# Reading nanobody substitutions against PSF1

The surface this nanobody covers is mostly helical, with greasy side chains lying beside charged and polar ones. It belongs to PSF1, a subunit of the GINS DNA replication complex, here from a percomorph fish. All structures and binding changes below come from computation, not from experiment.

Target sequence: MFCEKAVELIRELHRMSDGQLPAFNEDGLRQVLQEMEALYEQNQSDVNEAKAAGRSELIPSIKLRHCCLLRNQRCITAYLYDRLLRIRALRWEYGSVLPANVRFHMNAEELQWFGQYKKSLACFMRSLGAGEGLDITQDMKPPKSLYIEVRCLKDHGEFEIDDGTVILLKKNSQHFLPRWKCEQLIRQGVLEHVVS

Starting nanobody: QVQLQESGGGLVQAGGSLRLSCTASGRTDGLNIMGWFRQAPGKDREFVAAIRLFFGFTDNAGSVKGRFTISRDNAKNTVYLQMNSLKPEDTAVYYCAASPRFPTKSESSYAYWGQGTQVTVSS

This is the structural model for those sequences.
């Protein structure tokens, strides 16, 4: 069945506790990309045949494969993006030098991205505090709005708020977070809603 | 809204080497793949090699595997095709291509194309 490997990539991330980074799943990602190649090639062939021979009965399967391509693309994008968010959270927790086991789990492109992220963050922090610099890698509590107060039950890593602000979800930390971003994590036992 | 500029083509003797470059400019932040196709006189354009920009996976056509290497310099938005052990059969116009899509081997997956650079391999 289409998209099964892409869903498994996402499930692999969910199996890992917050604050952890699983090894980059190169083989799984290659299998998803191979499926996408096959889907695209079959669709190209069917589109050409539908045009040349006027076979409109091919259109439903063309649309199905197109939906599968988009789903696979979304899953790949989510897998890569979630990994970058976890790496970013680890920078804020551990500083500029990540633990060796984390670095071992990163691919070369993630290591390069992290290097650029570190430089950008350092440059931004040097410009703060009237030019004296300010280390902003500690958590900040936002003003109340459409937010709920939650407590982290386990380390989870990066959590991005709609304005692009990213916070680190550490065990026993408390945060004011948008309700819609928290609901799945509360169901999974990562967060609990602090009522009061 | 992406422009591709190839360079590095030319004449080379069989067994020699050549390195092609392709620099992307414009709105490049949405690109997922860059690669090379080639077209010999009287033949269809064929896939040569591609690189996936965010995780570095490379694909090579079977006919060039082991001889050609694709690589990227992220800082320069530039992709390279290192061509070693060149054969007269490698004579073609080489086109750089790029896309926001993920399939690499079908030319119809690619949204942006360069003008091509001639590679001629003499006996």
């Amino acid at each position: 069945m289409f998209c099964e490997k892409a869903v498994e990539l996402i499930r692999e991330l969910h199996r890992m506790s917050d604050g952890q980074l699983p090894a980059f799943n190169e083989d799984g990602l290659r299998q998803v990309l191979q499926e996408m190649e096959a889907l695209y090639e079959q669709n190209q062939s069917d589109v050409n045949e539908a045009k040349a021979a006027g076979r409109s009965e091919l259109i439903p399967s063309i649309k199905l494969r197109h939906c599968c391509l988009l789903r696979n693309q979304r899953c790949i994008t989510a897998y890569l993006y979630d990994r970058l968010l976890r790496i970013r959270a680890l920078r804020w927790e551990y500083g500029s030098v990540l633990p060796a086991n984390v670095r071992f789990h990163m691919n070369a492109e993630e290591l390069q991205w992290f290097g650029q992220y570190k430089k950008s963050l350092a440059c931004f922090m040097r410009s703060l505090g009237a030019g004296e610099g300010l280390d902003i890698t500690q958590d900040m509590k936002p003003p109340k709005s459409l937010y709920i107060e939650v407590r982290c039950l386990k380390d989870h890593g990066e959590f991005e708020i709609d304005d692009g602000t990213v916070i680190l979800l550490k065990k026993n930390s408390q945060h004011f977070l948008p309700r819609w971003k928290c609901e799945q994590l509360i169901r999974q036992g990562v967060l609990e809603h602090v009522v009061s | 809204q992406v422009q591709l500029q190839e360079s590095g083509g030319g004449l080379v003797q069989a067994g020699g080497s050549l390195r092609l470059s392709c620099t992307a400019s414009g709105r490049t932040d949405g690109l997922n793949i860059m690669g090379w196709f080639r077209q010999a006189p009287g033949k269809d354009r064929e896939f040569v090699a591609a690189i996936r920009l965010f995780f570095g996976f490379t694909d090579n056509a079977g006919s060039v595997k082991g001889r050609f290497t694709i690589s990227r310099d992220n800082a320069k938005n530039t992709v390279y095709l290192q061509m070693n052990s060149l054969k007269p059969e490698d004579t073609a116009v080489y086109y750089c291509a790029a896309s926001p899509r993920f399939p690499t081997k079908s030319e119809s997956s690619y949204a942006y194309w360069g003008q091509g650079t001639q590679v001629t391999v003499s006996s």

Numbering is sequential along each chain. Every substitution is in the binder, and each mutant is built on and compared with the baseline, the best design so far.

## p.Ser106Asp and p.Ser108Glu

Q: In CDR3, Ser106 rests on the target's Tyr40 and hydrogen-bonds to Gln44, while Ser108 hydrogen-bonds to both. What happens when both serines become acidic?

A: Predicted affinity is far lower, and no reliable pose emerges. Added negative charge may be unwelcome near the target's Glu37. The starting design remains the baseline.

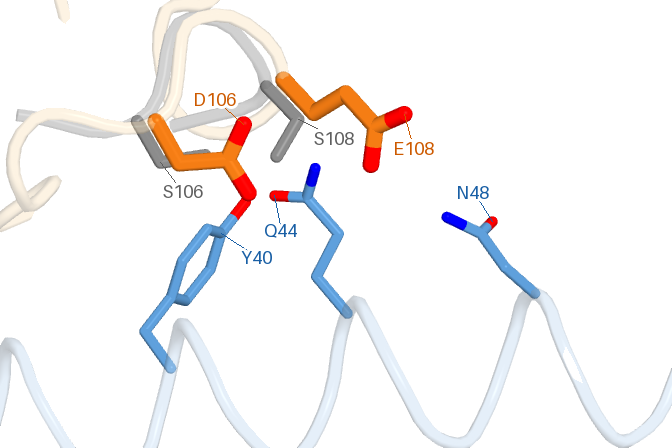
p.Ser106Asp and p.Ser108Glu overlaid on the baseline pose near Tyr40 and Gln44, with old side chains gray, new ones orange and target residues blue. Only one of the repeated predictions is pictured each time, with dashes for its possible hydrogen bonds; the text follows the consensus of the predictions, so the two can differ.

## p.Phe54His and p.Ser106Trp

Q: Phe54 in CDR2 only grazes the target's Glu109, and Ser106 meets Tyr40 and Gln44. How do histidine and tryptophan fare in their places?

A: The pair is predicted to diminish binding sharply and is dropped. Its placement is uncertain, but tryptophan may be too bulky for a serine's space.

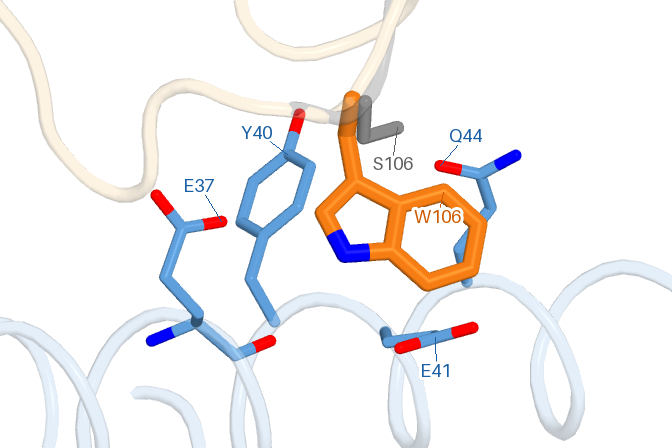
p.Ser106Trp overlaid on the baseline pose beside target Glu37, Tyr40 and Gln44.

## p.Arg101Phe and p.Ser109Phe

Q: In CDR3, Arg101 brushes the target's Tyr40, while Ser109 lies against it and makes a backbone hydrogen bond. What do two phenylalanines do here?

A: This mutant is much less likely to bind, by the model, and is discarded. With no trustworthy pose, crowding around Tyr40 is only a guess.

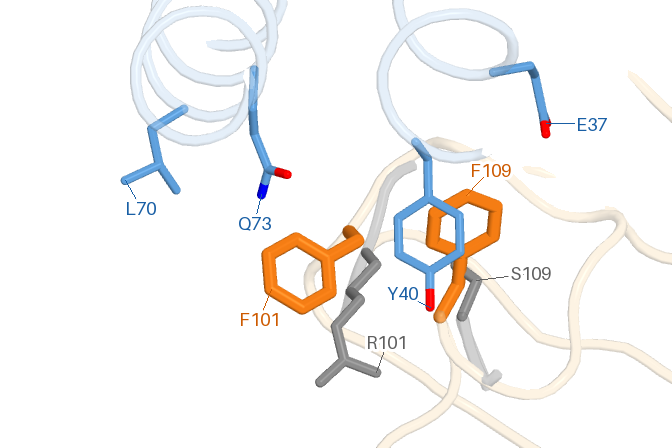
p.Arg101Phe and p.Ser109Phe with target Glu37, Tyr40 and Gln73.

## p.Phe55Ile and p.Phe57Trp

Q: In CDR2, Phe55 contacts the target's Leu29, Leu33 and Leu80, and Phe57 covers Phe24, Glu26, Leu29, Arg30 and Leu33. What follows from swapping in other hydrophobic shapes?

A: A large predicted loss follows, with no dependable pose, so both phenylalanines stay. This patch may require a particular shape as well as greasiness.

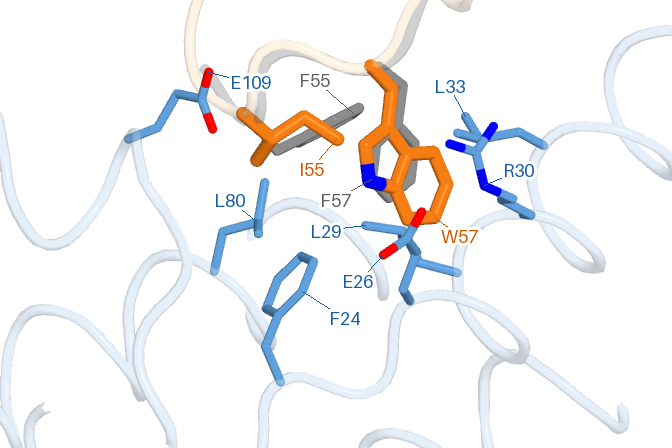
p.Phe55Ile and p.Phe57Trp overlaid on the baseline pose among target Phe24, Leu29, Leu33 and Leu80.

## p.Arg52Tyr and p.Phe102Trp

Q: Arg52 in CDR2 touches the target's Leu33 and forms a salt bridge with Glu37. Phe102 in CDR3 nestles against Leu33, Met36, Gln73 and Ile76. What do tyrosine and tryptophan bring?

A: They are predicted to boost binding, and this mutant becomes the baseline. Tyr52 keeps the Leu33 contact without the salt bridge, and Trp102 keeps its predecessor's partners. The binder's Asp59 no longer sits near the like-charged Glu37, though hydrogen bonds from Thr104 to Glu37 and Ser106 to Gln44 are lost. Better coverage of Leu33 or less repulsion could explain the gain, and neither substitution can be credited alone.

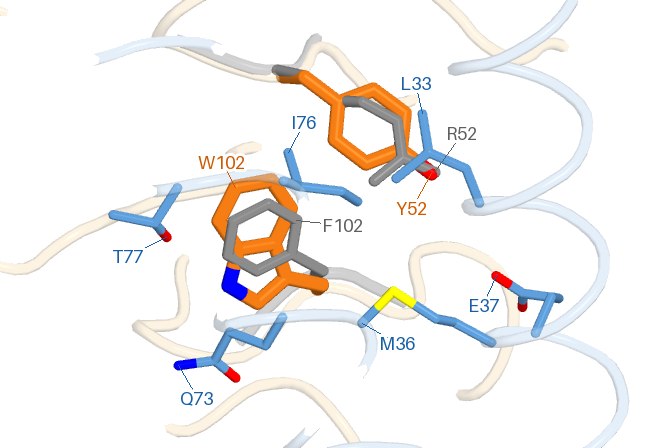
p.Arg52Tyr and p.Phe102Trp with target Leu33, Met36, Glu37 and Ile76.

## p.Phe55Trp and p.Ser109Gly

Q: Phe55 sits among the target's leucines, and Ser109 lies against Tyr40. What if the first grows and the second loses its side chain?

A: Predicted affinity falls steeply, the pose is unresolved, and the baseline stands. Tryptophan might fit the leucine patch poorly, or glycine might loosen CDR3.

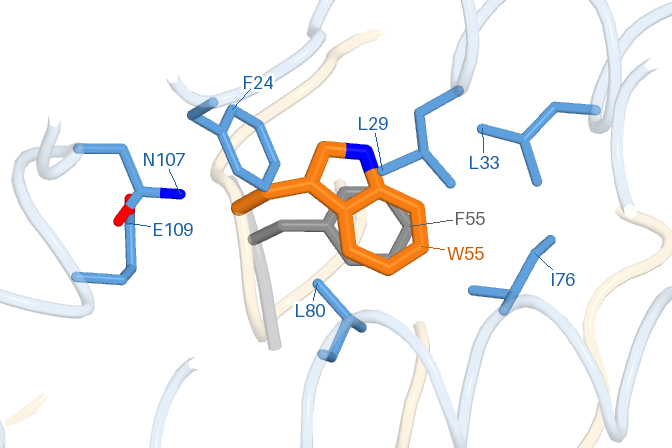
p.Phe55Trp with target Leu29, Leu33 and Leu80.

## p.Tyr52Leu and p.Ser106Lys

Q: Tyr52 leans on the target's Leu33, and Ser106 on Tyr40. How do leucine and lysine compare?

A: By the model, this mutant is far less likely to bind, and it is set aside without a credible pose. Lysine's failure to help here, like aspartate's earlier, hints that size may matter more than charge at 106, though neither is tested alone.

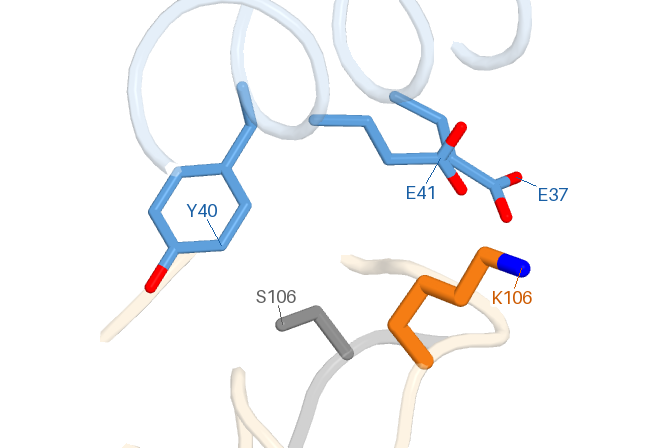
p.Ser106Lys with target Glu37, Tyr40 and Glu41.

## p.Tyr52Phe and p.Phe55Tyr

Q: Tyr52 contacts the target's Leu33, and Phe55 contacts Leu29, Leu33 and Leu80. What is the effect of removing a hydroxyl from one ring and adding one to the other?

A: The effect is a large predicted loss, and the baseline is kept. Phe52 now only skims Leu33, and Tyr55 retains just Leu80. The binder's Trp102 also leaves Leu33, and Ser108 loses a hydrogen bond to Tyr40. A hydroxyl is costly to bury among leucines, so Tyr55 may shift the binder, although Phe52 could contribute too.

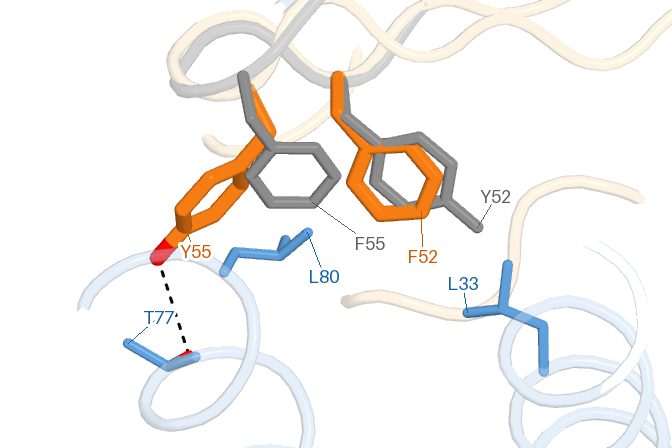
p.Tyr52Phe and p.Phe55Tyr near target Leu33, Thr77 and Leu80, with the old binder overlaid on the new pose.

## p.Tyr52His and p.Phe55Gly

Q: Both of these CDR2 rings touch the target's Leu33. What happens with a smaller ring at 52 and no side chain at 55?

A: The substitutions are predicted to diminish binding greatly and are not kept. No convincing pose appears, but glycine would presumably leave the leucine patch uncovered.

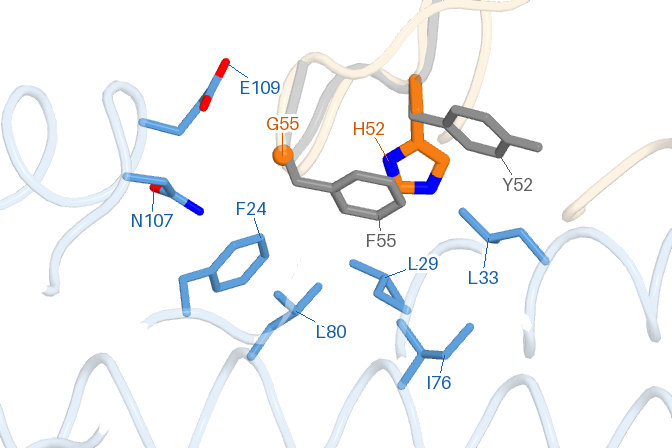
p.Tyr52His and p.Phe55Gly overlaid on the baseline pose near target Leu29, Leu33 and Leu80.

## p.Phe57Asp and p.Trp102Ser

Q: Phe57 spans the target surface from Phe24 to Leu33, and Trp102 meets Leu33, Met36, Gln73 and Ile76. How do small polar replacements perform?

A: Predicted affinity is much lower, with no settled pose, and the baseline holds. The likely cost is lost hydrophobic burial, perhaps worsened by placing aspartate near the target's Glu26.

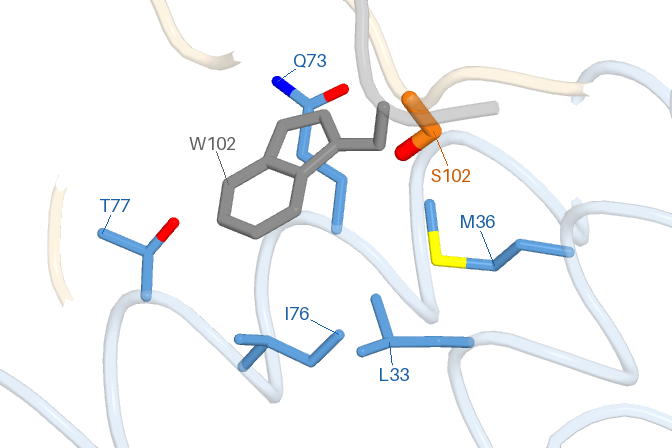
p.Trp102Ser overlaid on the baseline pose with target Leu33, Met36, Gln73 and Ile76.

## p.Phe54Tyr and p.Lys105Arg

Q: Phe54 lies at the rim by the target's Glu109. Lys105 in CDR3 rests against Glu37 and hydrogen-bonds to it through the backbone. What do two conservative substitutions do?

A: They give a severe predicted loss and no reliable pose, so neither is carried forward. The known contacts do not explain this.

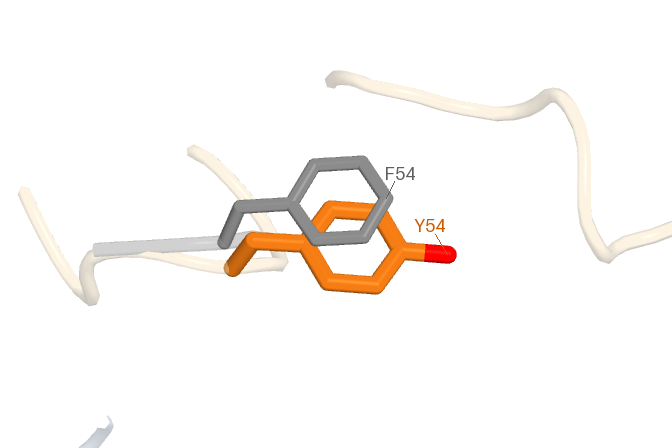
p.Phe54Tyr overlaid on the baseline pose, with no target residue near enough to draw.

## p.Phe55His and p.Phe57Gln

Q: Phe55 and Phe57 share the target's Leu29 and Leu33. How does the binder respond to neutral polar side chains there?

A: It becomes much less likely to bind, by the model, and the baseline is unchanged. The pose is uncertain, but leucine side chains offer no hydrogen bonds to repay burying polar groups.

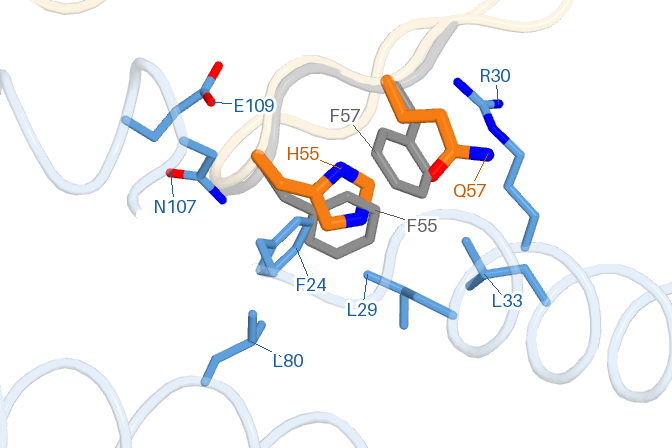
p.Phe55His and p.Phe57Gln overlaid on the baseline pose near target Phe24, Leu29, Leu33 and Leu80.

## p.Tyr52Met and p.Ser109Arg

Q: Tyr52 adjoins the target's Leu33, and Ser109 its Tyr40. What comes of long, flexible side chains at both positions?

A: Predicted affinity drops heavily, and the mutant, which has no clear pose, is dropped. Methionine may not replace tyrosine's flat face, or arginine may disturb the close approach to Tyr40.

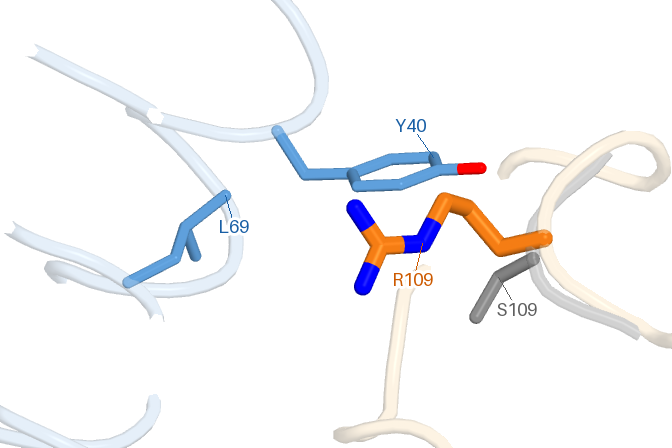
p.Ser109Arg overlaid on the baseline pose beside target Tyr40 and Leu69.

## p.Phe54Arg and p.Ser106Val

Q: Phe54 makes slight contact with the target's Glu109, and Ser106 lies on Tyr40. What do arginine and valine change?

A: They are predicted to diminish binding markedly, leaving no firm pose and the same baseline. Even valine may be too bulky at 106. Alternatively, Phe54 may support the shape of CDR2, since every mutant replacing it fares poorly.

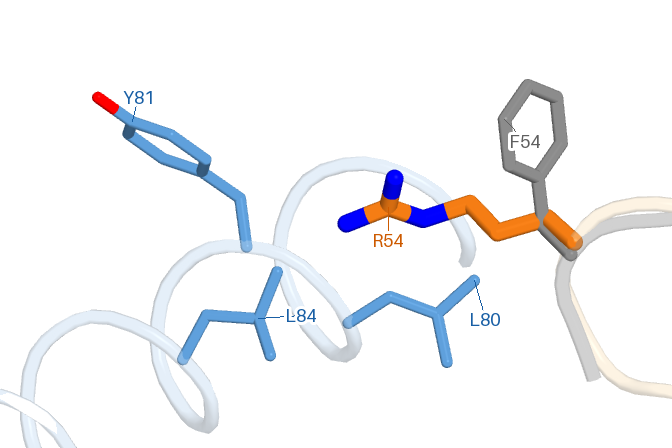
p.Phe54Arg overlaid on the baseline pose near target Leu80, Tyr81 and Leu84.

## p.Trp102Phe and p.Pro103Leu

Q: Trp102 contacts the target's Leu33, Met36, Gln73 and Ile76, and Pro103 contacts Glu37 and Tyr40. What happens when 102 reverts to phenylalanine and 103 becomes leucine?

A: The result is a predicted gain, and both substitutions are kept. Phe102 holds the same partners, while Leu103 adds Met36 to those of proline. The binder's Thr104 regains its hydrogen bond to Glu37, Lys105 loses its backbone bond there, and the target's Phe24 passes from Phe57 to Phe55. Leucine plausibly extends the hydrophobic contact, though the reversion may also help.

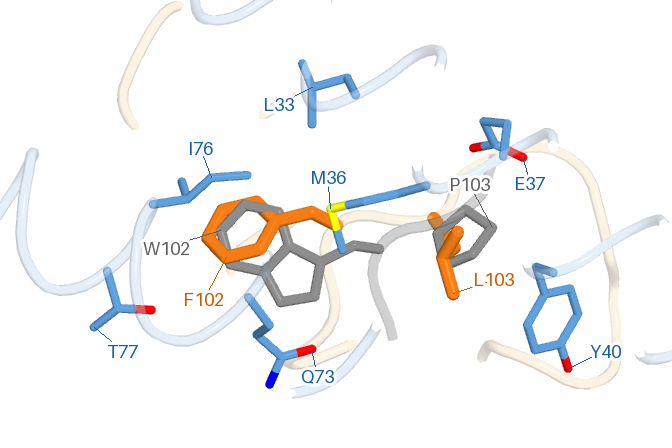
p.Trp102Phe and p.Pro103Leu with target Leu33, Met36, Glu37 and Tyr40.

## The overall best design

This last mutant is the best of the series. It differs from the start only by p.Arg52Tyr and p.Pro103Leu, yet its predicted affinity is far higher and its interface is modelled with confidence.

Final nanobody: QVQLQESGGGLVQAGGSLRLSCTASGRTDGLNIMGWFRQAPGKDREFVAAIYLFFGFTDNAGSVKGRFTISRDNAKNTVYLQMNSLKPEDTAVYYCAASPRFLTKSESSYAYWGQGTQVTVSS

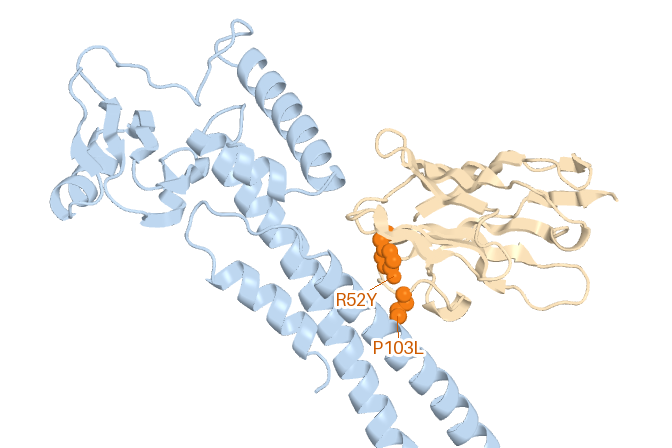
The final complex, with the target pale blue, the binder pale orange and side chains that differ from the start as orange spheres.

## What this target wants from a binder

The predictions favor hydrophobic coverage centered on the target's Leu33. Binder positions 55 and 57 do best as phenylalanines, together covering Phe24, Leu29, Leu33 and Leu80. Position 52 does best as tyrosine, even without a salt bridge. Position 102 accepts phenylalanine or tryptophan against Met36 and Ile76, and the best design has leucine beside it at 103.

At the polar edge, the predictions favor small hydroxyl-bearing side chains: Thr104 bonding to the target's Glu37, and serines at 106, 108 and 109 around Tyr40 and Gln44.

They argue against polar or reshaped side chains at 55 and 57, bulk or charge in place of those serines, and assuming that a lightly touching residue such as Phe54 is free to change. Because all substitutions come in pairs, these preferences for single positions remain inferences.